Mutating a nanobody against a Pseudomonas DUF2783 protein

The target was a DUF2783 domain-containing protein from Pseudomonas: MPSEYSLSDVLDRMYQNQLSLEAALMELTLHVEAHGHADVGNNVRGALETIGENAGHIKQGLARLKKLP

The starting nanobody, numbered sequentially along its chain: QVQLQESGGGLVQAGGSLRLSCAASGRTFLIMMDGWFRKAPGKEREFVAAINIVGRKIYYADSVKGRFAFSRDNAKNTVYLQMNSLKPEDTAVYYCVAARDHSIDYDDDDEYEYWGQGTQVTVSS

Structure prediction before any mutation:
Amino acid sequence: MPSEYSLSDVLDRMYQNQLSLEAALMELTLHVEAHGHADVGNNVRGALETIGENAGHIKQGLARLKKLP
Amino acid sequence: QVQLQESGGGLVQAGGSLRLSCAASGRTFLIMMDGWFRKAPGKEREFVAAINIVGRKIYYADSVKGRFAFSRDNAKNTVYLQMNSLKPEDTAVYYCVAARDHSIDYDDDDEYEYWGQGTQVTVSS
């Protein structure tokens, strides 16, 4: 079984951290939008869309790394 | 963790309406995608609808577009599926689903981490 310090394990942990950070940002974004700052919310959501596009590539790359002998 | 519980299923005549609810509990702030899938006997599980919370986008399967309306109440951590103009072909167990990753393929059931237990919808002719 691979060690916790394998490249794929490290990248998987970074991906999990990214998901947690996005959730934290959305929690704050919903709060500021509810208090009348829709433009700030739109900017955060735009940034998260870019992060999401890259996350999709990272997830695909992780799946390939886990399949390598 | 996140728990999902469906309600609102039942028996209805063709042409009728039902409203399904799905209440989320636990660490609900983790949810970035909500969805509905359904499973009829003898058929593969199929996509019904999804909401991307980050992008504020709602997706529907072609078979339900125009008849079903999907919505989310952020304050209640609850999503709703309003099903109108129901047909016998809509008979299935409906599953509420959720994911932490807002970049998933919304119509791929393997991408969703959290699943409810399902609620039966039966449409009689």

Every structure here was predicted, and every binding outcome was computed from those structures rather than measured.

The first variant carried I53P in the binder's CDR2, where I53 made a backbone hydrogen bond to target R45. Under I53P, the predicted interface became weaker, so the starting design remained the parent. Proline kept the bond, but binder F29 lost contact with target A23. The rigid ring may have shifted the neighboring loops.

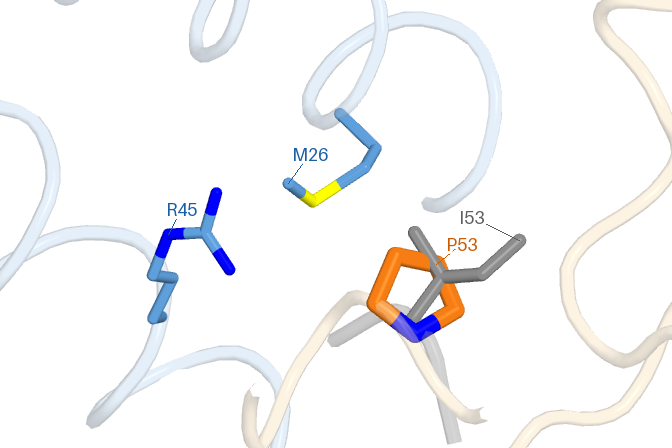
I53P beside target M26 and R45, with the old side chain gray, the new one orange and target residues blue. Each close-up shows one of several predicted models, with close polar atoms joined by dashes; the text follows the consensus of the predictions, so the two can differ.

In CDR3, D101N replaced an aspartate that hydrogen-bonded to target Y15 and lay against L19. Bearing this substitution, the binder was predicted to bind less strongly. Asparagine preserved the hydrogen bond but no longer packed against L19. Since the side chains are similar in size, the negative charge may have mattered.

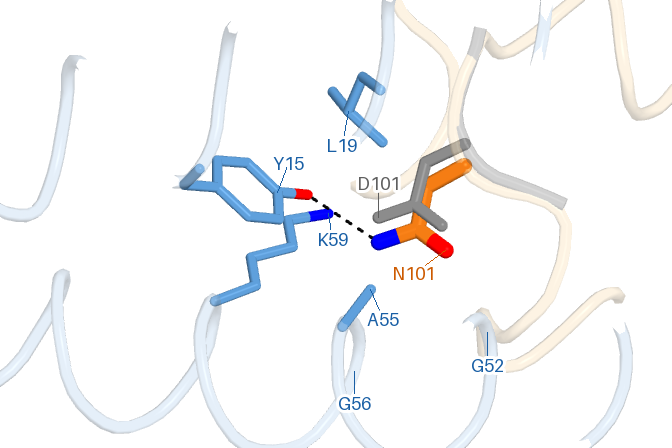
D101N with target Y15, L19 and K59.

M32L changed a CDR1 methionine resting on target A23 and M26. It had essentially no effect on predicted binding and was not kept. Leucine held on to M26 and traded A23 for E22, suggesting that either hydrophobic side chain could cover this patch.

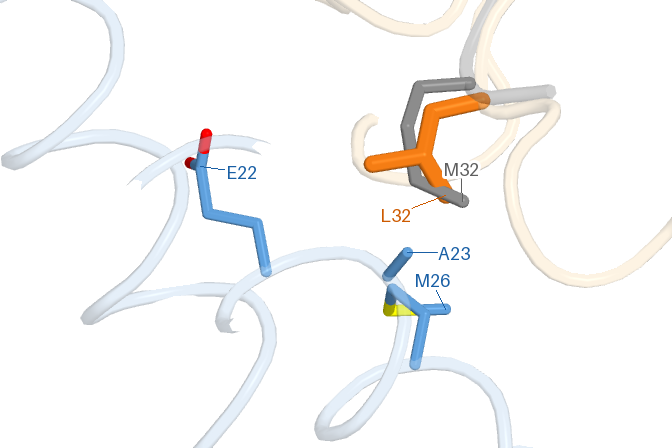
M32L with target E22, A23 and M26.

D101L put a hydrophobic residue in place of the aspartate touching target Y15 and L19. In the model, this mutant looked like a step backward. Leucine reached target A55 but gave up both original contacts. Its side chain cannot hydrogen-bond to a tyrosine, which probably added to the cost of removing the charge.

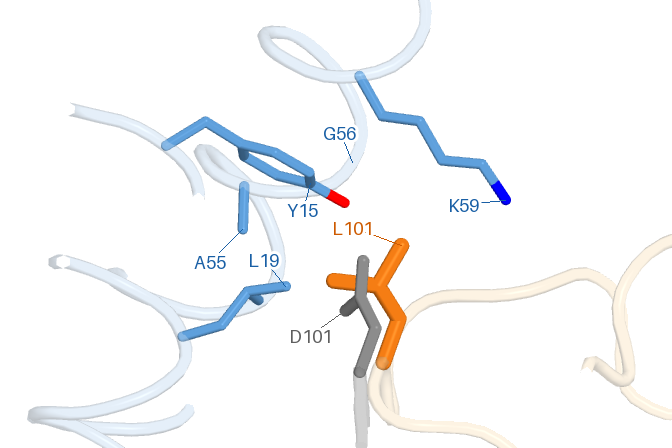
D101L with target Y15, L19 and A55.

S103K lengthened a CDR3 serine that sat against target G52 and hydrogen-bonded to its backbone. With lysine introduced, the predicted affinity fell. K103 formed a salt bridge with target E49 and packed against G52 and E53, but the hydrogen bond disappeared. A long side chain may fit poorly so close to the helix, even with a charged partner available.

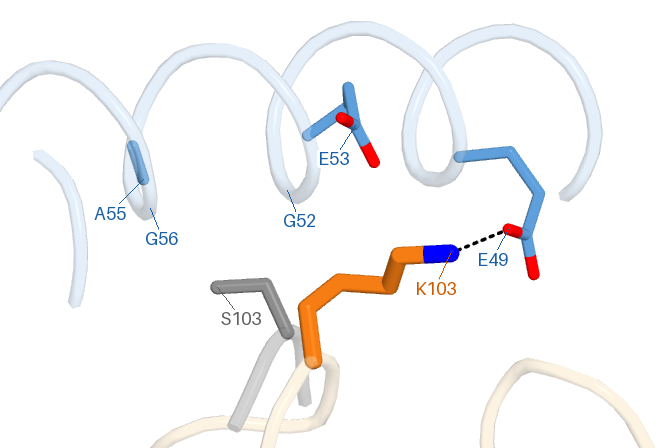
S103K with target E49, G52 and E53.

Y106L altered a CDR3 residue with no consistent target contact. Under this mutation, the modelled interface became neither stronger nor weaker, and the parent stayed. Leucine made no steady contact either, yet its neighbors rearranged. Binder D101 packed against target Y15 and binder S103 switched its hydrogen bond from target G52 to K59, while binder H102 and E111 lost polar contacts. These changes apparently balanced out.

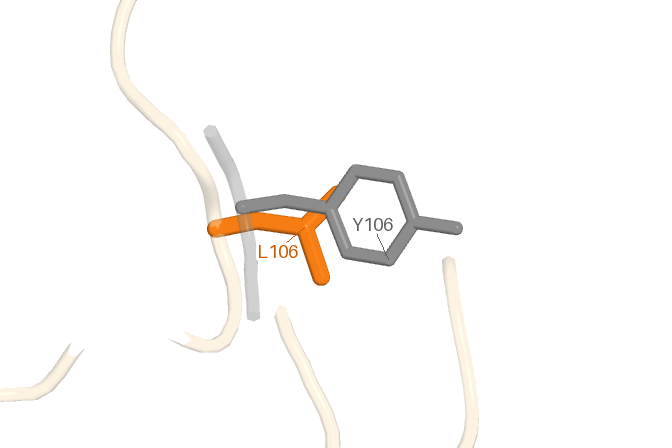
Y106L, with no target residue near enough to draw.

The next variant combined A99S, at a CDR3 position without steady target contact, and S103G, which removed the side chain lying on target G52. Bearing both, the binder was predicted to bind more strongly, and it became the parent. S99 still had no steady partner, and G103 only grazed target G52 and A55. Binder R100 gained a hydrogen bond to target S20, and binder F29 moved from target A23 to E27. Glycine may have let the loop settle, but neither mutation was tested alone.

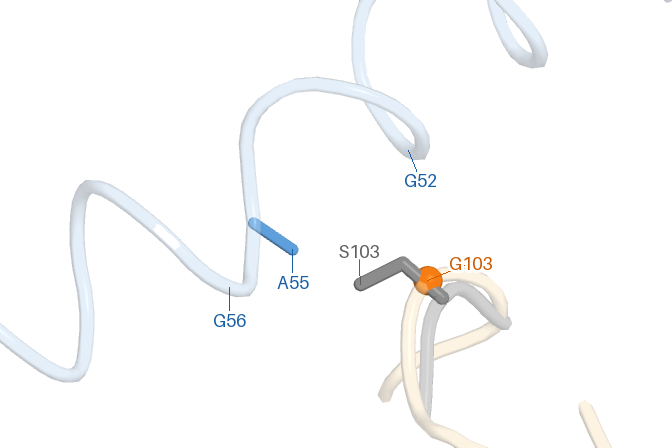
S103G with target G52, A55 and G56.

R56P replaced a CDR2 arginine that formed a salt bridge with target E33, hydrogen-bonded to N42 and lay against the like-charged R45. The mutation left predicted binding about the same and was dropped. Proline merely brushed R45, while binder L30 and I53 picked up contact with target M26 and V54 lost it. Relief of charge repulsion, together with this repacking, may have offset the missing polar bonds.

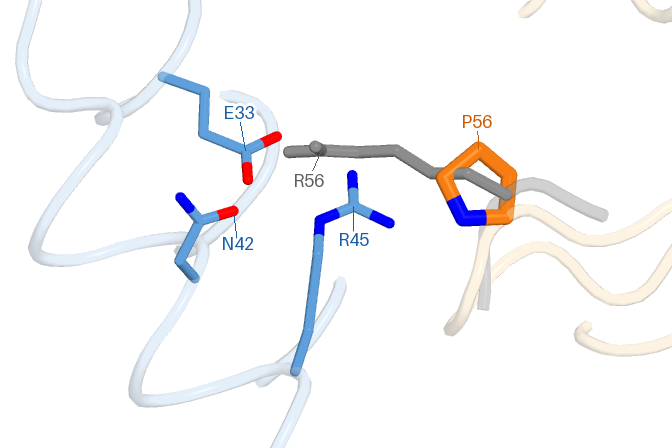
R56P with target E33, N42 and R45.

G55Y was paired with D101K. In CDR2, G55 scarcely reached target E49, while D101 touched target Y15 and L19 and, in this parent, formed a salt bridge with K59. The double mutant looked like a setback in the prediction. Y55 packed against E49, but K101 retained only the L19 contact. Reversing the charge near K59 was a plausible cause, in line with the earlier substitutions at 101, although the tyrosine could also have contributed.

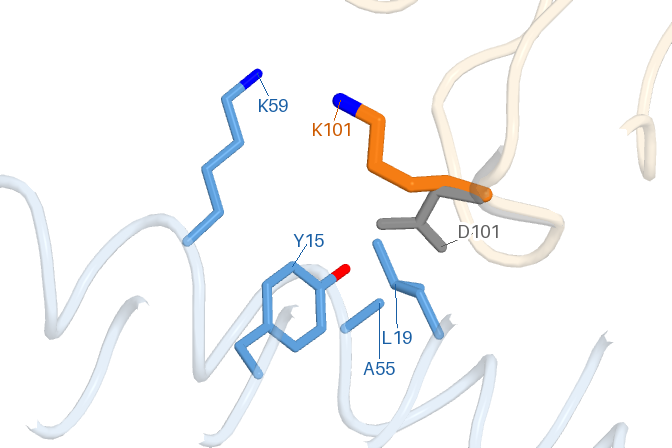
D101K with target Y15, L19 and K59.

V54P changed a CDR2 valine that packed against target M26 and L48 and made a backbone hydrogen bond to R45. With proline introduced, the predicted affinity rose, and this variant became the parent. P54 kept all those contacts. Binder F29, D101 and H102 gained packing against target A23, A55 and G52, respectively, though the R100 bond to target S20 and the D101 bridge to target K59 were lost. Proline restricts the backbone, and here it may have held the loop in a shape that already fitted.

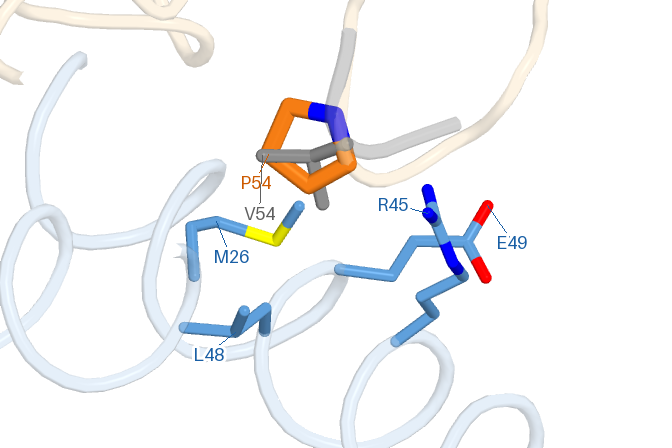
V54P with target M26, R45 and L48.

I53V and R56Y together altered the residue whose backbone bonded to target R45 and the arginine that engaged target E33, N42 and R45. Under this pair, the computed interface weakened. V53 kept its backbone bond, and Y56 hydrogen-bonded to and packed against R45, but the links to E33 and N42 vanished. Losing those links had been tolerated with R56P, so the shorter residue at 53 or the bulky tyrosine may have been responsible.

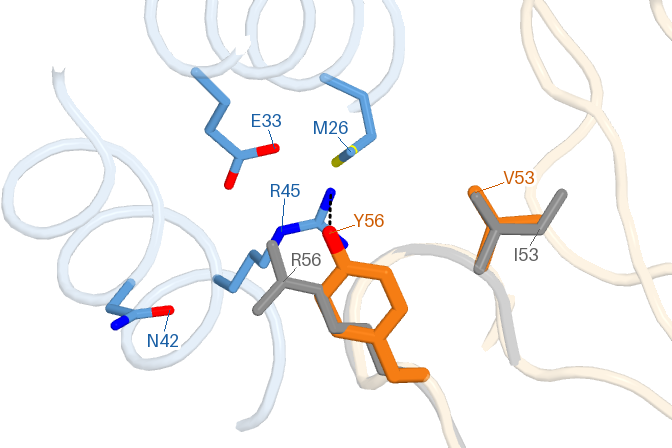
R56Y and I53V with target M26, E33, N42 and R45.

G103R placed a large, charged side chain where glycine had lightly touched target G52, E53 and G56. Bearing it, the binder was predicted to bind far less strongly. Arginine hydrogen-bonded to target Y15, formed a salt bridge with E22 and packed against G52 and A55. However, binder F29, P54 and R100 lost their packing against target E27, L48 and L19, respectively. Making room for arginine probably disturbed the fit across all three loops.

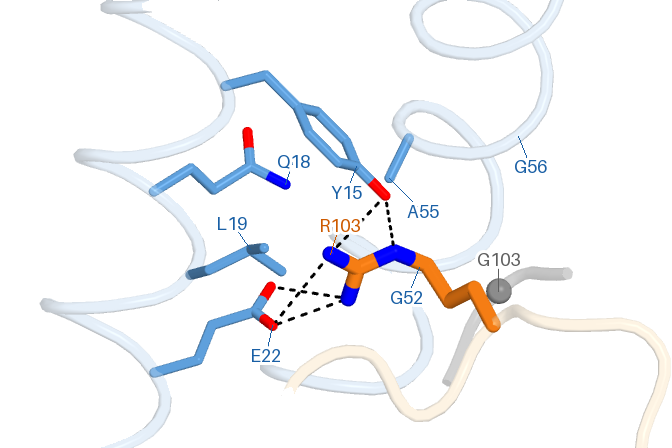
G103R with target Y15, E22, G52 and A55.

I104E introduced an acid at a CDR3 position that only skimmed target G56 and K59. It weakened predicted binding. Glutamate made just a glancing contact with target E53, while binder H102 and E111 lost hydrogen bonds to target L48 and Q60. Repulsion from E53 may have nudged the loop out of place.

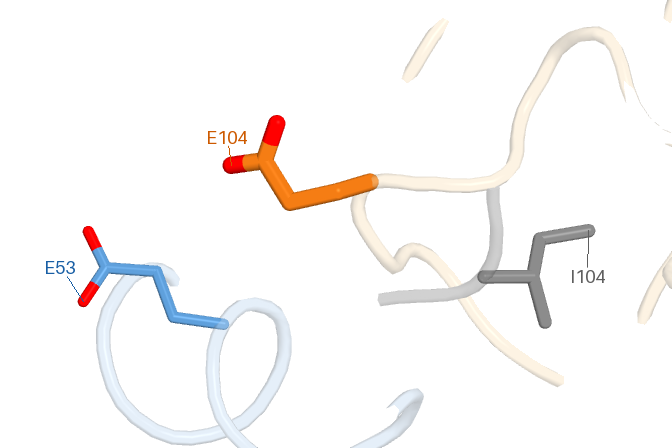
I104E with target E53, the old binder superimposed on the new pose.

K57Y replaced a CDR2 lysine that formed a salt bridge with target E49, and came with G103L, at the glycine skirting target G52, E53 and G56. This mutant looked like a large step backward in the model. Y57 hydrogen-bonded to E49 and L103 packed against G52 and A55, but binder F29 and R100 lost their packing on the target. The resemblance to G103R suggested crowding at 103, though the lost salt bridge may have shared the blame.

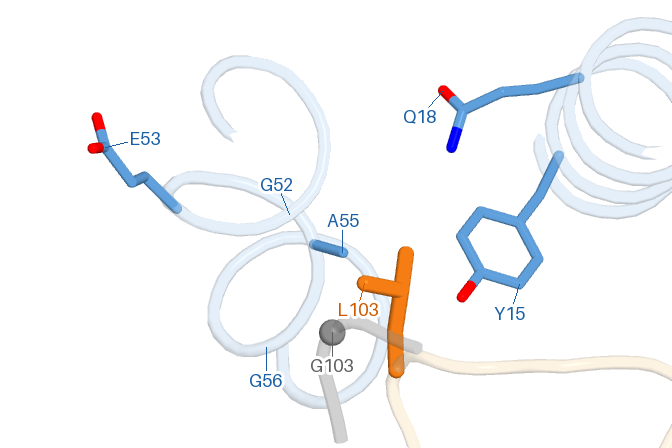
G103L with target G52, E53, A55 and G56.

G55T added a small side chain at a CDR2 position that had no steady target contact in this parent. With threonine introduced, the predicted affinity rose, and the variant became the parent. T55 packed against target E49, and the other contacts held. It probably filled spare room without displacing its neighbors. Tyrosine had also reached E49, but its pairing with D101K prevented a fair comparison.

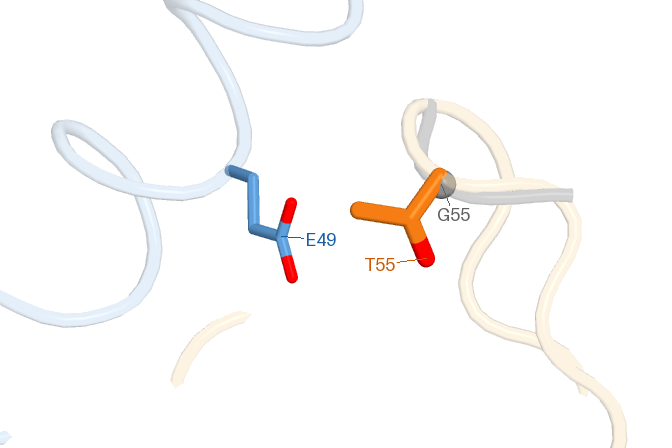
G55T with target E49.

L30M changed a CDR1 leucine that just grazed target A23. Under this mutation, the predicted interface was about as strong as before, so the parent stayed. Methionine packed against A23 more fully, but that small addition apparently counted for little.

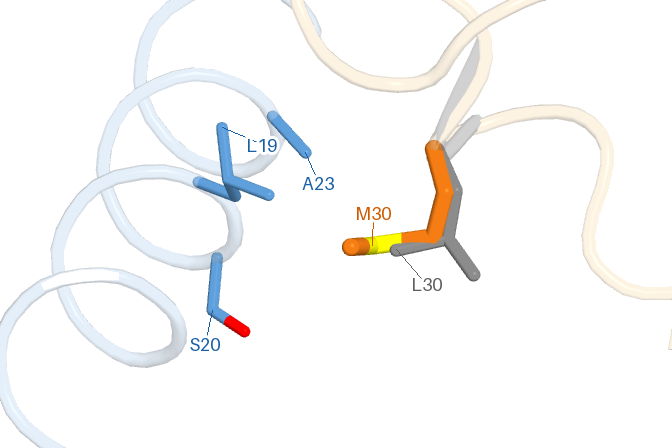
L30M with target L19, S20 and A23.

M32H and I104Y replaced the methionine on target A23 and M26 and the isoleucine at the fringe of target G56 and K59. Bearing both, the binder was predicted to bind much less strongly. H32 packed against target E22, A23 and M26, while Y104 packed against target G56 and H57 and hydrogen-bonded to Q60. As with I104E, binder H102 and E111 lost their hydrogen bonds to target L48 and Q60. Replacing I104 may again have unsettled CDR3, but a polar histidine on a hydrophobic patch could also have hurt.

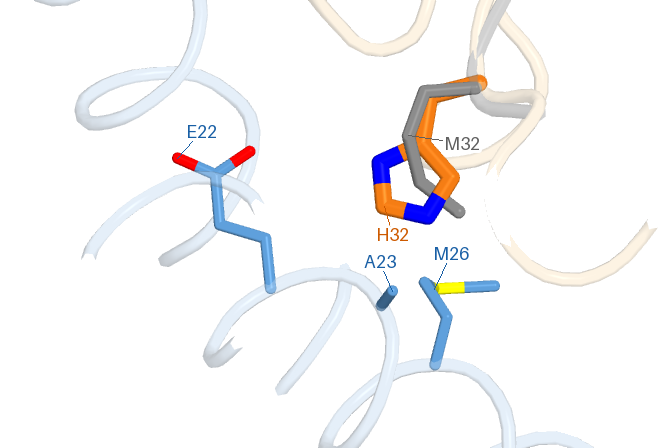
M32H with target E22, A23 and M26.

The best design overall carried V54P, G55T, A99S and S103G. Its interface was modelled with confidence, and its predicted binding was far better than that of the starting nanobody.

Its sequence was: QVQLQESGGGLVQAGGSLRLSCAASGRTFLIMMDGWFRKAPGKEREFVAAINIPTRKIYYADSVKGRFAFSRDNAKNTVYLQMNSLKPEDTAVYYCVASRDHGIDYDDDDEYEYWGQGTQVTVSS

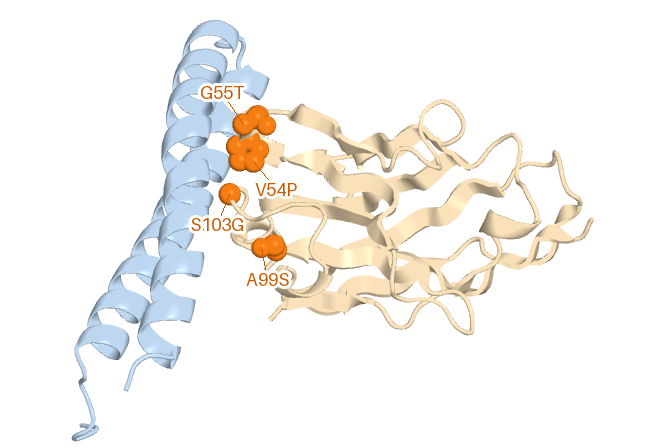
The final complex, with the target pale blue, the binder pale orange and the side chains that differ from the start as orange spheres.

Against this helical target, the predictions favored hydrophobic cover of target A23, M26 and L48, supplied by binder F29, methionine or leucine at 32, and proline at 54. They favored keeping binder I53, whose backbone joined that of P54 in bonding to target R45, and adding threonine at 55 against target E49. Binder R56 engaged target E33 and N42, but proline served about as well there.

In CDR3, the favored design relied on binder R100 against target Q16 and L19, H102 against target E22, L48 and G52, and E111 against target K59 and Q60. The predictions preferred aspartate at 101 beside target Y15, isoleucine at 104, and a very small residue at 103 facing target G52, best of all glycine alongside S99. They argued against proline at 53, removing the acid at 101, acid or added bulk at 104, and above all large side chains at 103, whose new contacts came at the expense of existing ones.